Q: An arginine on one of the target's strands meets glutamates from the binder. What are these proteins?

A: The target is a DUF4348 domain-containing protein from Elizabethkingia, and the binder is a nanobody. All structures and binding outcomes here are computed, not measured.

Q: Take these sequences, numbered sequentially along each chain.

Target: MKFLNLLFIPFILAGCSQRDENSTYSEEFQKYTGSYKIISYMSDLAVDLNNDKILSNELVDEIYILKNNQTFLDIIQNKSQNNIKLISMFLPKTHITYEYPSSPEGAVQDFSRYGFLSELEFNPDTFHLMKNKYIENGTIDNVEYNKTVLIDKQIKIINSKQLQAFVVKEYFDFNTKSWKALNIKIIFEKMY

Starting nanobody: QVQLQESGGGLVQPGGSLRLSCAASGFTGNIISMRWYRQAPGEEREFVAFIFLLADYTNYADSVKGRFTISRDNGKNTLYLQMNSLKPEDTAVYFCVAELLQGDESWGQGTQVTVSS

Structure prediction before any mutation:
């Protein structure tokens, strides 16, 4: 566990103070602020992430926490600091217990959320992120691992309620009993 | 591990006010946002209010905008929900939820609010 006073991360709060030439865009940006769930988590490979022996490309069928109306994305505008725009994105994280090949309940019960924070620039059709990756920490068979999650910096605005992202993220595939790097298209839908 | 304890619920007449508190303890330094949810008997949990702790941003459900205010105490790990102009429809168990940077959610046990004549 890491230290600390993460509330004082200066990079996120230290925006360029005399920069806000886009006041009209800030009002338009407010239409997109809010909390979003994942409604599609589409992989380039068909995989079995819940050990039911059914392969799927649509991982909403494989990752149970995606069906819970949980928040996986927040779009935020900081009114106090020159209307700086922020994204908080979380993606499902797998934990696998030692018993998992012989007890399928273990792996499917250990999904949690893990994510990152970034500033963003608002353009007419996209959000452009300042970060394109994070390190996901976890444990498999009581051994720590670190895996890089890659995020395409261009988040596409589909409509007033839906955003599209692309990521490359590893998941454990029970069909091959190995970790697979998946190219995933994500559709986020605004809840409020 | 973060532990959350709600308080401040109770019985109030329509048009009255209540202030809910949510005290966070344990390892609280990674909390990045907090929410209030509510749940009436036989219904699904409903979003009420959101506060992001790393920026000046709040959001509310339409049903409570203008009546409820989410805030936190400077220098303490306590979240508040000021509820004004209460209606019978606001009757529910209210839960606070903390979101950590790692994405782990922590839920409180809830506090009952009853709005009745």
């Amino acid at each position: 566990m890491k230290f600390l006073n993460l509330l004082f991360i200066p990079f996120i709060l230290a925006g360029c103070s005399q920069r806000d030439e886009n006041s009209t865009y800030s009002e338009e940006f407010q239409k997109y602020t809010g909390s979003y769930k994942i409604i599609s988590y589409m992989s380039d490979l068909a995989v079995d992430l819940n050990n039911d022996k059914i392969l799927s490309n649509e991982l909403v069928d494989e990752i149970y926490i995606l069906k819970n109306n949980q928040t996986f994305l927040d779009i935020i505008q900081n009114k106090s600091q020159n209307n700086i725009k922020l994204i908080s994105m979380f993606l499902p994280k797998t934990h696998i217990t030692y018993e998992y090949p012989s007890s399928p309940e273990g792996a499917v019960q250990d999904f949690s959320r893990y994510g990152f924070l970034s500033e963003l620039e608002f353009n007419p059709d996209t959000f452009h992120l300042m970060k394109n990756k994070y390190i996901e920490n976890g444990t498999i068979d009581n051994v720590e691992y670190n895996k890089t999650v890659l995020i395409d910096k261009q988040i596409k605005i589909i409509n007033s309620k839906q955003l599209q992202a692309f990521v490359v993220k590893e998941y454990f595939d029970f069909n091959t009993k190995s970790w697979k790097a998946l190219n995933i298209k994500i559709i986020f839908e605004k809840m409020y | 591990q973060v532990q959350l304890q709600e308080s401040g619920g109770g019985l109030v007449q329509p048009g009255g006010s209540l202030r809910l508190s949510c005290a966070a303890s344990g390892f609280t330094g990674n909390i990045i946002s907090m929410r209030w949810y509510r749940q009436a008997p036989g219904e699904e949990r409903e979003f009420v209010a959101f506060i992001f702790l790393l920026a000046d941003y709040t959001n509310y459900a339409d049903s409570v905008k203008g009546r409820f205010t989410i805030s936190r105490d400077n220098g303490k790990n306590t979240l508040y929900l000021q509820m004004n102009s209460l209606k019978p429809e606001d009757t529910a168990v209210y839960f606070c939820v903390a979101e950590l940077l790692q994405g782990d959610e922590s839920w409180g046990q809830g506090t009952q609010v009853t709005v009745s004549s």

How do they meet?

A: That arginine is the target's R113, beside CDR3. CDR2 lies along the target's I76 to S80, and framework aromatics meet its Y192. Each candidate changes the nanobody and is compared with the reference, the best design so far.

Q: The first candidate changes CDR3: G to E at position 103 and D to H at position 104. Both old residues graze the target around R113. Is predicted binding better?

A: No, about the same, so the reference stays. H104 rests against the target's S112, but packing elsewhere is lost, perhaps cancelling the gain.

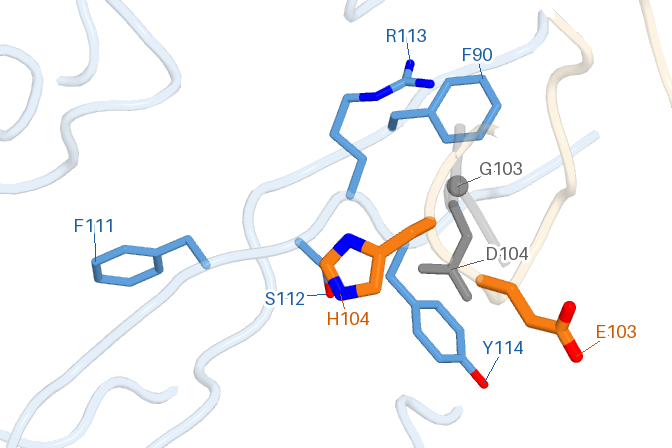
G to E at position 103 and D to H at position 104, with old side chains gray, new ones orange, and target residues including S112 and R113 blue. These views use one predicted model apiece and draw its polar contacts as dashes; the description keeps to bonds found in a majority of the models.

Q: Take L to I at position 54, which brushes the target's L117, and E to D at position 105, which lies against its R113 in a salt bridge. Better or worse?

A: Predicted worse. The shorter D105 keeps the bridge but loses the packing, and CDR2 loses contacts too. Either change could be responsible.

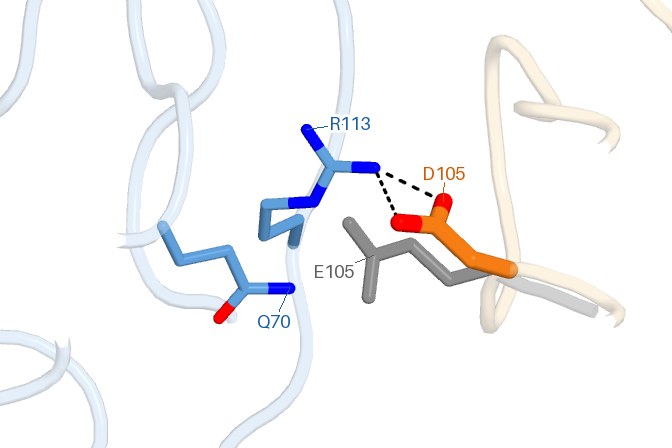
E to D at position 105, with target Q70 and R113.

Q: Explain N to S at position 30, a CDR1 site without steady contact, plus L to P at position 100, which grazes the target's F90.

A: They enhance predicted binding and are carried forward. The binder's G103 gains a backbone hydrogen bond to the target's R113, although E105 loses its bridge there. Proline may help by stiffening CDR3, but neither change is isolated.

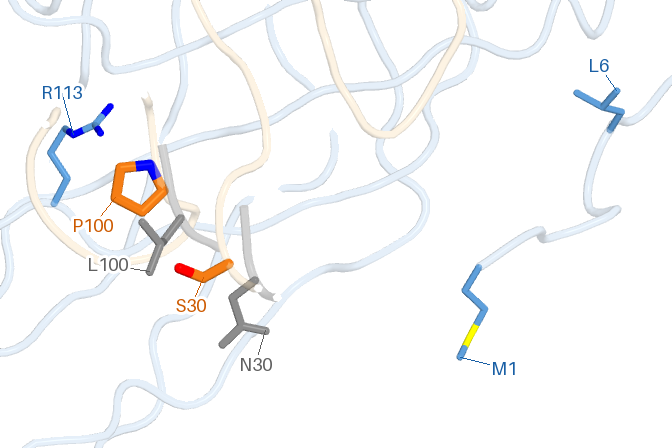
L to P at position 100 and N to S at position 30, with target M1, L6 and R113.

Q: What is expected from F to Y at position 50, A to F at position 55, Y to D at position 57 and L to T at position 101? Respectively, the old residues touch the target's I76, N78, T33 and I76, and G115 and L117.

A: Binding is likely much impaired, with no reliable placement. Losing hydrophobic surface at 57 and 101 is one possible cause.

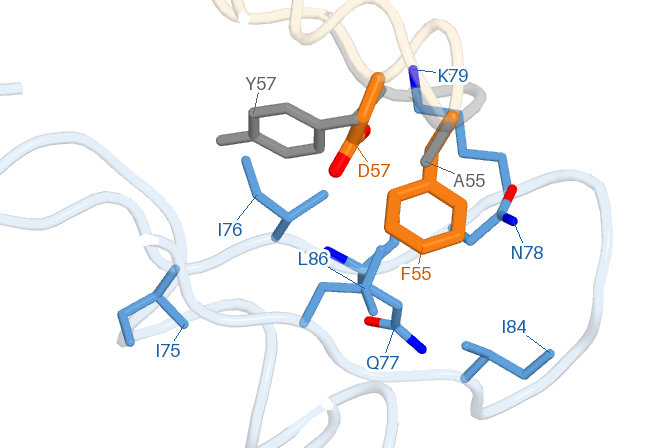
Y to D at position 57 and A to F at position 55, overlaid on the earlier pose near target I76 and N78.

Q: Consider I to G at position 32, L to F at position 101, Q to G at position 102 and E to D at position 105. The originals meet the target's F90, G115 and L117, Y114, and, faintly, T71 and R113. Does binding improve?

A: No, it is predicted to be far worse, and docking becomes uncertain. The glycines remove contacting side chains and may loosen the loops.

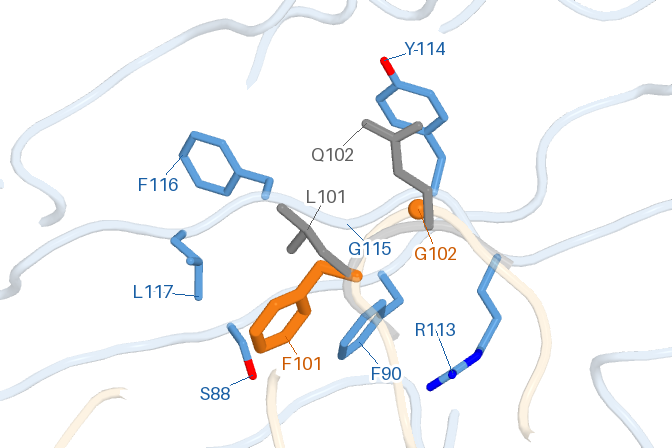
L to F at position 101 and Q to G at position 102, overlaid on the earlier pose near target Y114 and L117.

Q: Next come D to P at position 56, Y to R at position 57, L to S at position 101 and D to Q at position 104. D56 bonds to the target's N78, K79 and S80, Y57 covers T33 and I76, L101 meets G115 and L117, and D104 skims S112 and its neighbours. Better or worse?

A: Predicted far worse, without a dependable pose. Among several suspects, proline lacks the backbone NH that position 56 may need.

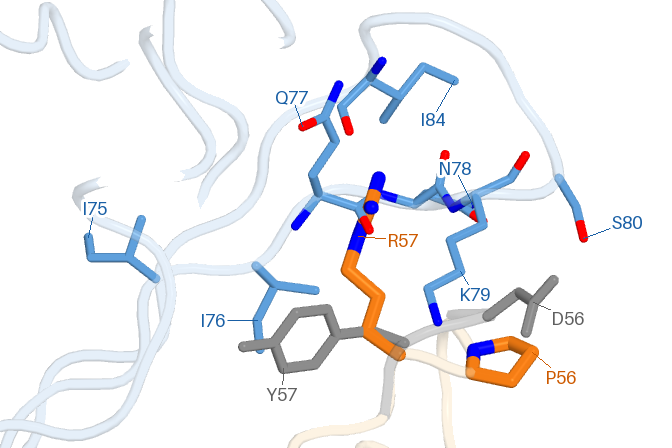
Y to R at position 57 and D to P at position 56, overlaid on the earlier pose near target I76 to S80.

Q: Explain Y to E at position 57 alone. The tyrosine hydrogen-bonds to the target's T33 and covers I76.

A: It severely impairs predicted binding, leaving no trustworthy pose. A carboxylate is probably a poor substitute for a ring against isoleucine, which fits the results with D and R here.

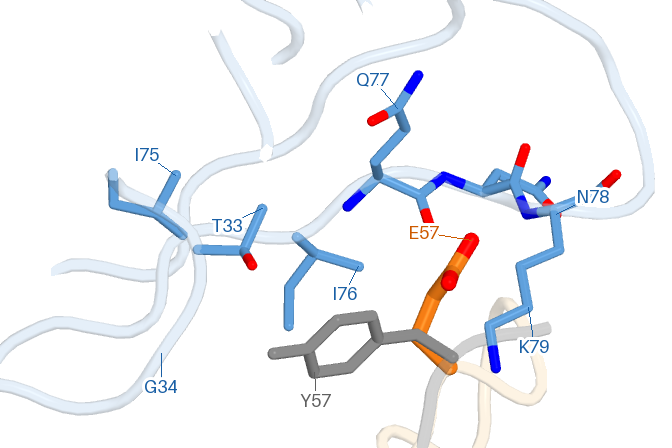
Y to E at position 57, overlaid on the earlier pose near target T33 and I76.

Q: Report on A to V at position 55, E to D at position 99, Q to E at position 102 and D to N at position 104. A55 touches the target's N78, E99 bridges to R113 but sits near acidic D74, Q102 bonds to Y114, and D104 makes only glancing contact.

A: Binding is likely improved, and this becomes the reference. V55 also reaches the target's L86, D99 keeps the bridge without crowding D74, and E102 stays against Y114. N104 bonds to the target's Q70 and R113 backbone, while E105 engages Q70 and T71. Better packing and less repulsion may both contribute.

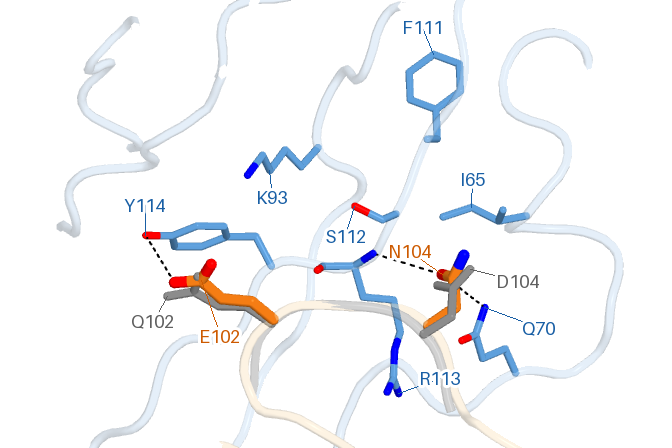
D to N at position 104 and Q to E at position 102, with target Q70, R113 and Y114.

Q: Is binding better with F to Q at position 50 and F to M at position 52? These rings lie against the target's D74 and I76.

A: No, predicted far worse. M52 still meets I76, but Q50 hardly reaches the target, and the binder's L101 leaves L117. The rings may hold the interface in shape.

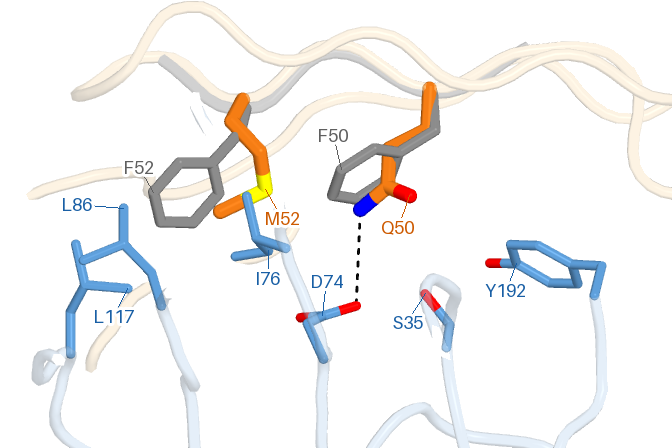
F to Q at position 50 and F to M at position 52, with target D74 and I76.

Q: How would E to D at position 105 fare alone? The glutamate now rests on the target's Q70 and bonds to Q70 and T71.

A: Far worse, by prediction. D105 only brushes Q70 and R113, and the pose shifts. It seems to fit this spot poorly despite having the same charge.

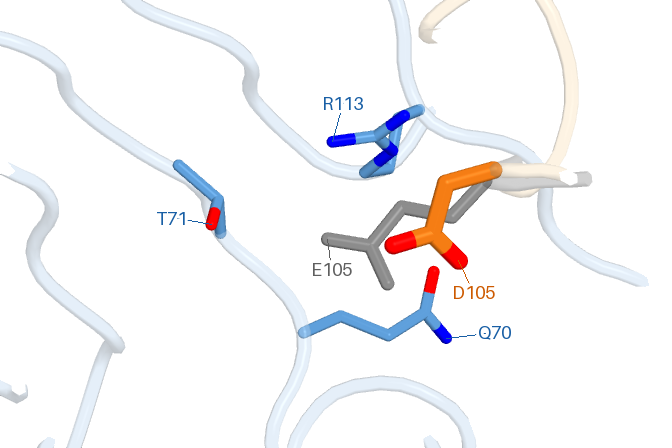
E to D at position 105, with target Q70, T71 and R113.

Q: Explain S to T at position 33, F to L at position 52, L to Y at position 53 and L to R at position 101. The binder's S33 grazes target D74, F52 covers I76, L53 has no steady partner, and L101 meets G115 and L117.

A: They greatly impair predicted binding, and no convincing pose emerges. A charge beside the target's L117 may be costly, though the other changes could matter too.

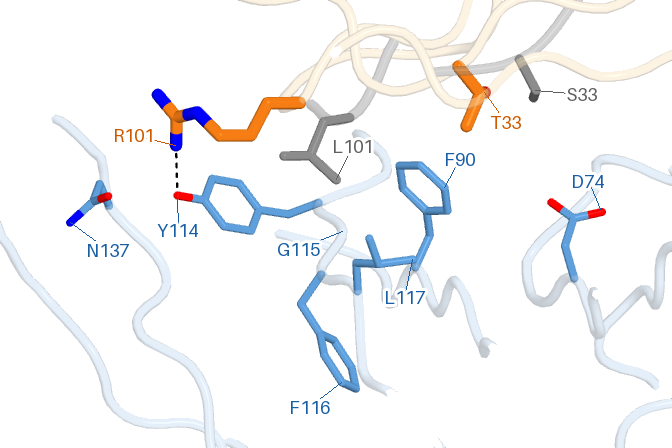
L to R at position 101 and S to T at position 33, with target D74, G115 and L117.

Q: What is expected from S to N at position 30, which lacks steady contact, and I to F at position 32, which touches the target's F90?

A: Binding is likely much impaired, with uncertain placement. The starting design docks with N30, so the bulkier F32 is the likelier cause.

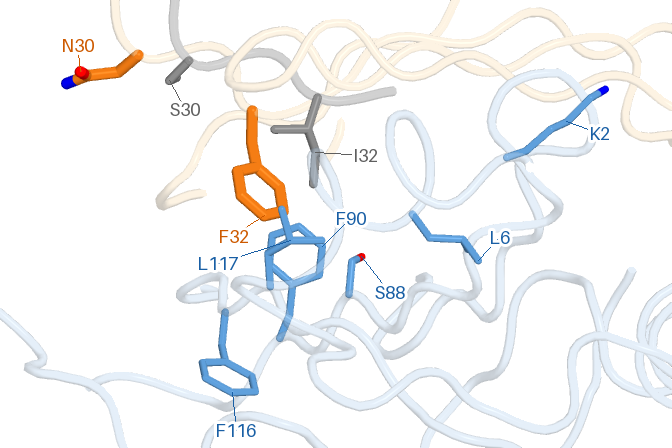
I to F at position 32 and S to N at position 30, with target F90 and L117.

Q: Does E to P at position 105, replacing the residue bonded to the target's Q70 and T71, improve binding?

A: Yes, predicted better, and it is carried forward. P105 nestles against the target's Q70 and R113, although several hydrogen bonds disappear. Close fit and rigidity apparently count for more here than charge.

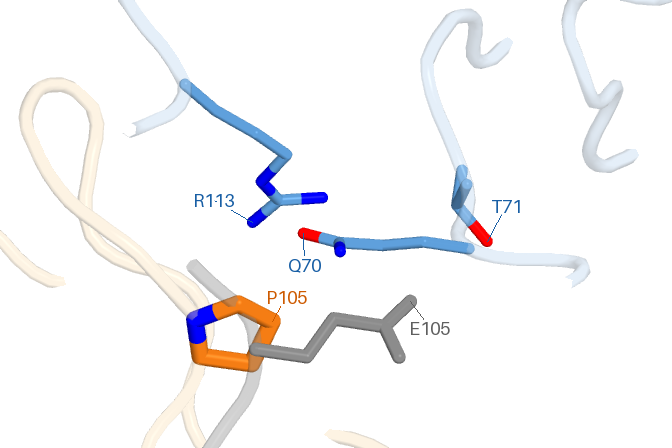
E to P at position 105, with target Q70, T71 and R113.

Q: Would G to F at position 103 be better or worse? The glycine pairs backbones with the target's R113.

A: Neither; predictions are about the same, and glycine stays. The pairing is lost, perhaps offset by the binder's I32 reaching target L117 and its L101 reaching F116.

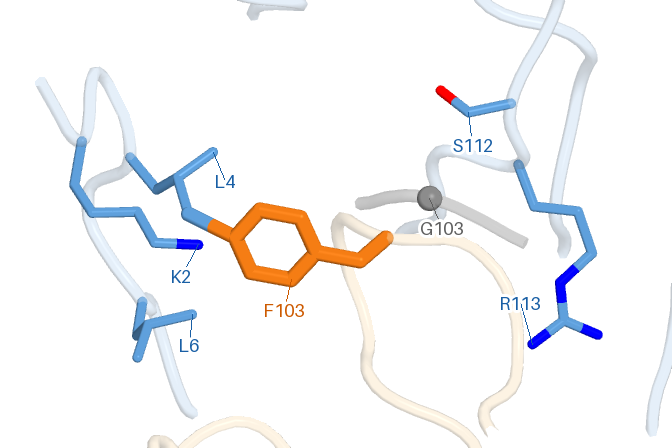
G to F at position 103, with target S112 and R113.

Q: Explain I to P at position 32, V to A at position 55, E to G at position 102 and N to S at position 104. The originals contact the target's F90, N78 and L86, Y114, and S112 and R113.

A: They sharply impair predicted binding, leaving the pose unresolved. Trimming several contacting side chains at once probably removes too much.

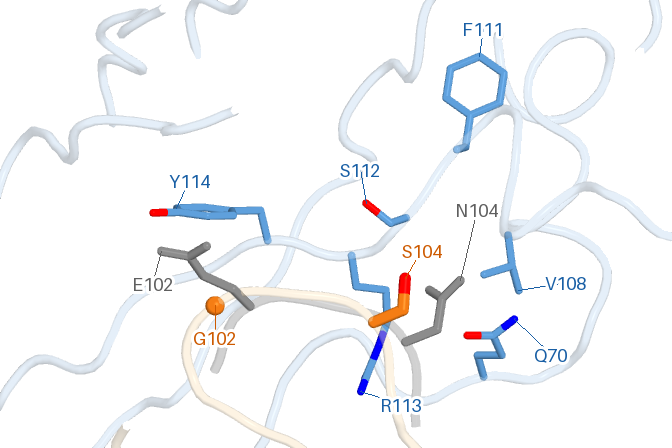
N to S at position 104 and E to G at position 102, with target S112, R113 and Y114.

Q: Report on D to K at position 56 and L to W at position 101. Their backbones bond to the target's N78 and K79, and to G115, respectively.

A: Binding is likely impaired. W101 keeps its bond and adds contact with the target's F116, whereas K56 loses its backbone bonds. That points to the lysine, without isolating it.

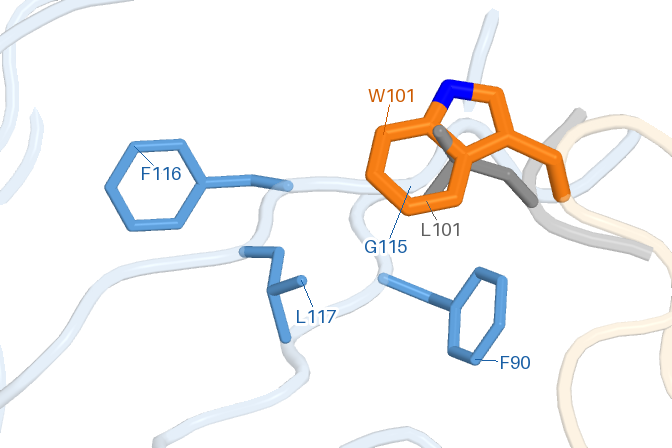
L to W at position 101, with target F90 and G115 to L117.

Q: Is binding better with F to L at position 52, against the target's I76, and P to D at position 105, against its Q70 and R113?

A: No, predicted far worse, with no credible pose. Aspartate at 105 already fares badly alone, and losing the ring may add to that.

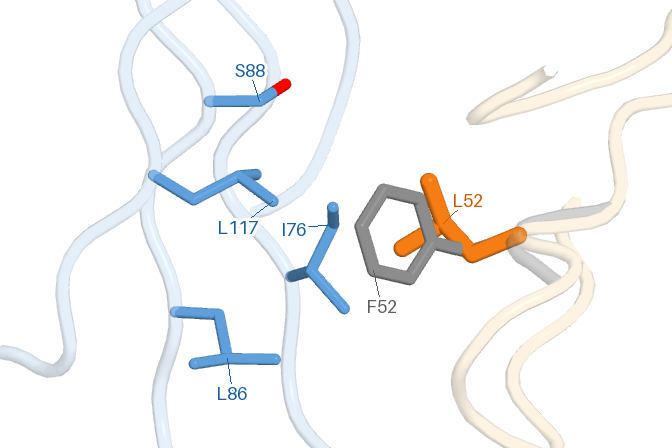
F to L at position 52, overlaid on the earlier pose near target I76 and L86.

Q: Better or worse with L to P at position 101, paired with the target's G115, and P to R at position 105, resting on its Q70 and R113?

A: Predicted far worse. P101 loses the backbone bond, R105 puts positive charge beside the target's R113, and the binder's R35 loses several contacts. Both changes plausibly hurt.

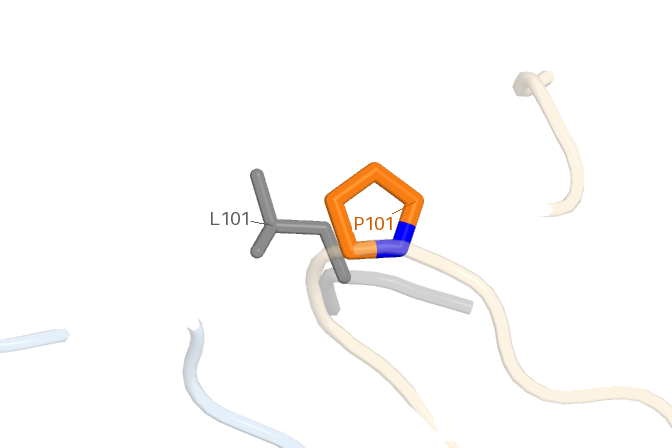
L to P at position 101, with the old binder overlaid on the new pose and no target residue close enough to draw.

Q: Which design is best overall?

A: The one carrying S30, V55, D99, P100, E102, N104 and P105. Its modelled interface is confident, and its predicted binding is far better than the start's.

Final nanobody: QVQLQESGGGLVQPGGSLRLSCAASGFTGSIISMRWYRQAPGEEREFVAFIFLLVDYTNYADSVKGRFTISRDNGKNTLYLQMNSLKPEDTAVYFCVADPLEGNPSWGQGTQVTVSS

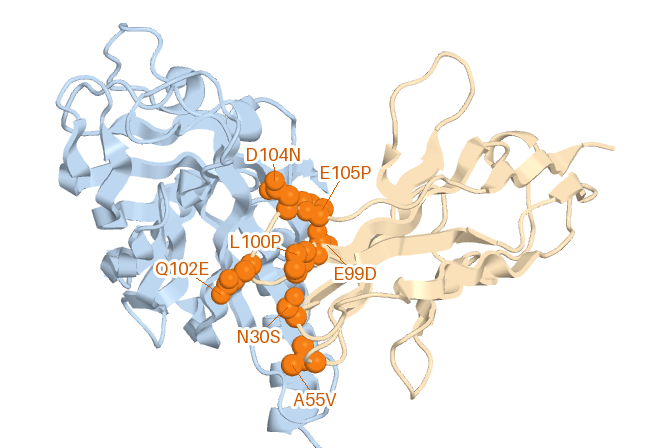
The final complex, with target pale blue, binder pale orange and changed side chains as orange spheres.

Q: What does this target want from a binder?

A: The predictions favor a CDR3 that runs along the target's S112 to L117: acidic D99 facing R113, hydrophobic L101 pairing backbones with G115, E102 on Y114, neutral polar N104, and compact P105 against Q70. In CDR2 they favor aromatics at 50, 52 and 57 over the target's D74 and I76, V55 reaching L86, and D56 bonding through its backbone. The binder's I32 covers target F90, while its R35, Y37 and F47, never varied, hold D74 and Y192.

The clearest changes to avoid are glutamate at 57 and aspartate at 105. Evidence from combined changes also argues against replacing I32, glycine at 102, proline at 56 or 101, polar side chains at 101, and positive charge near the target's R113.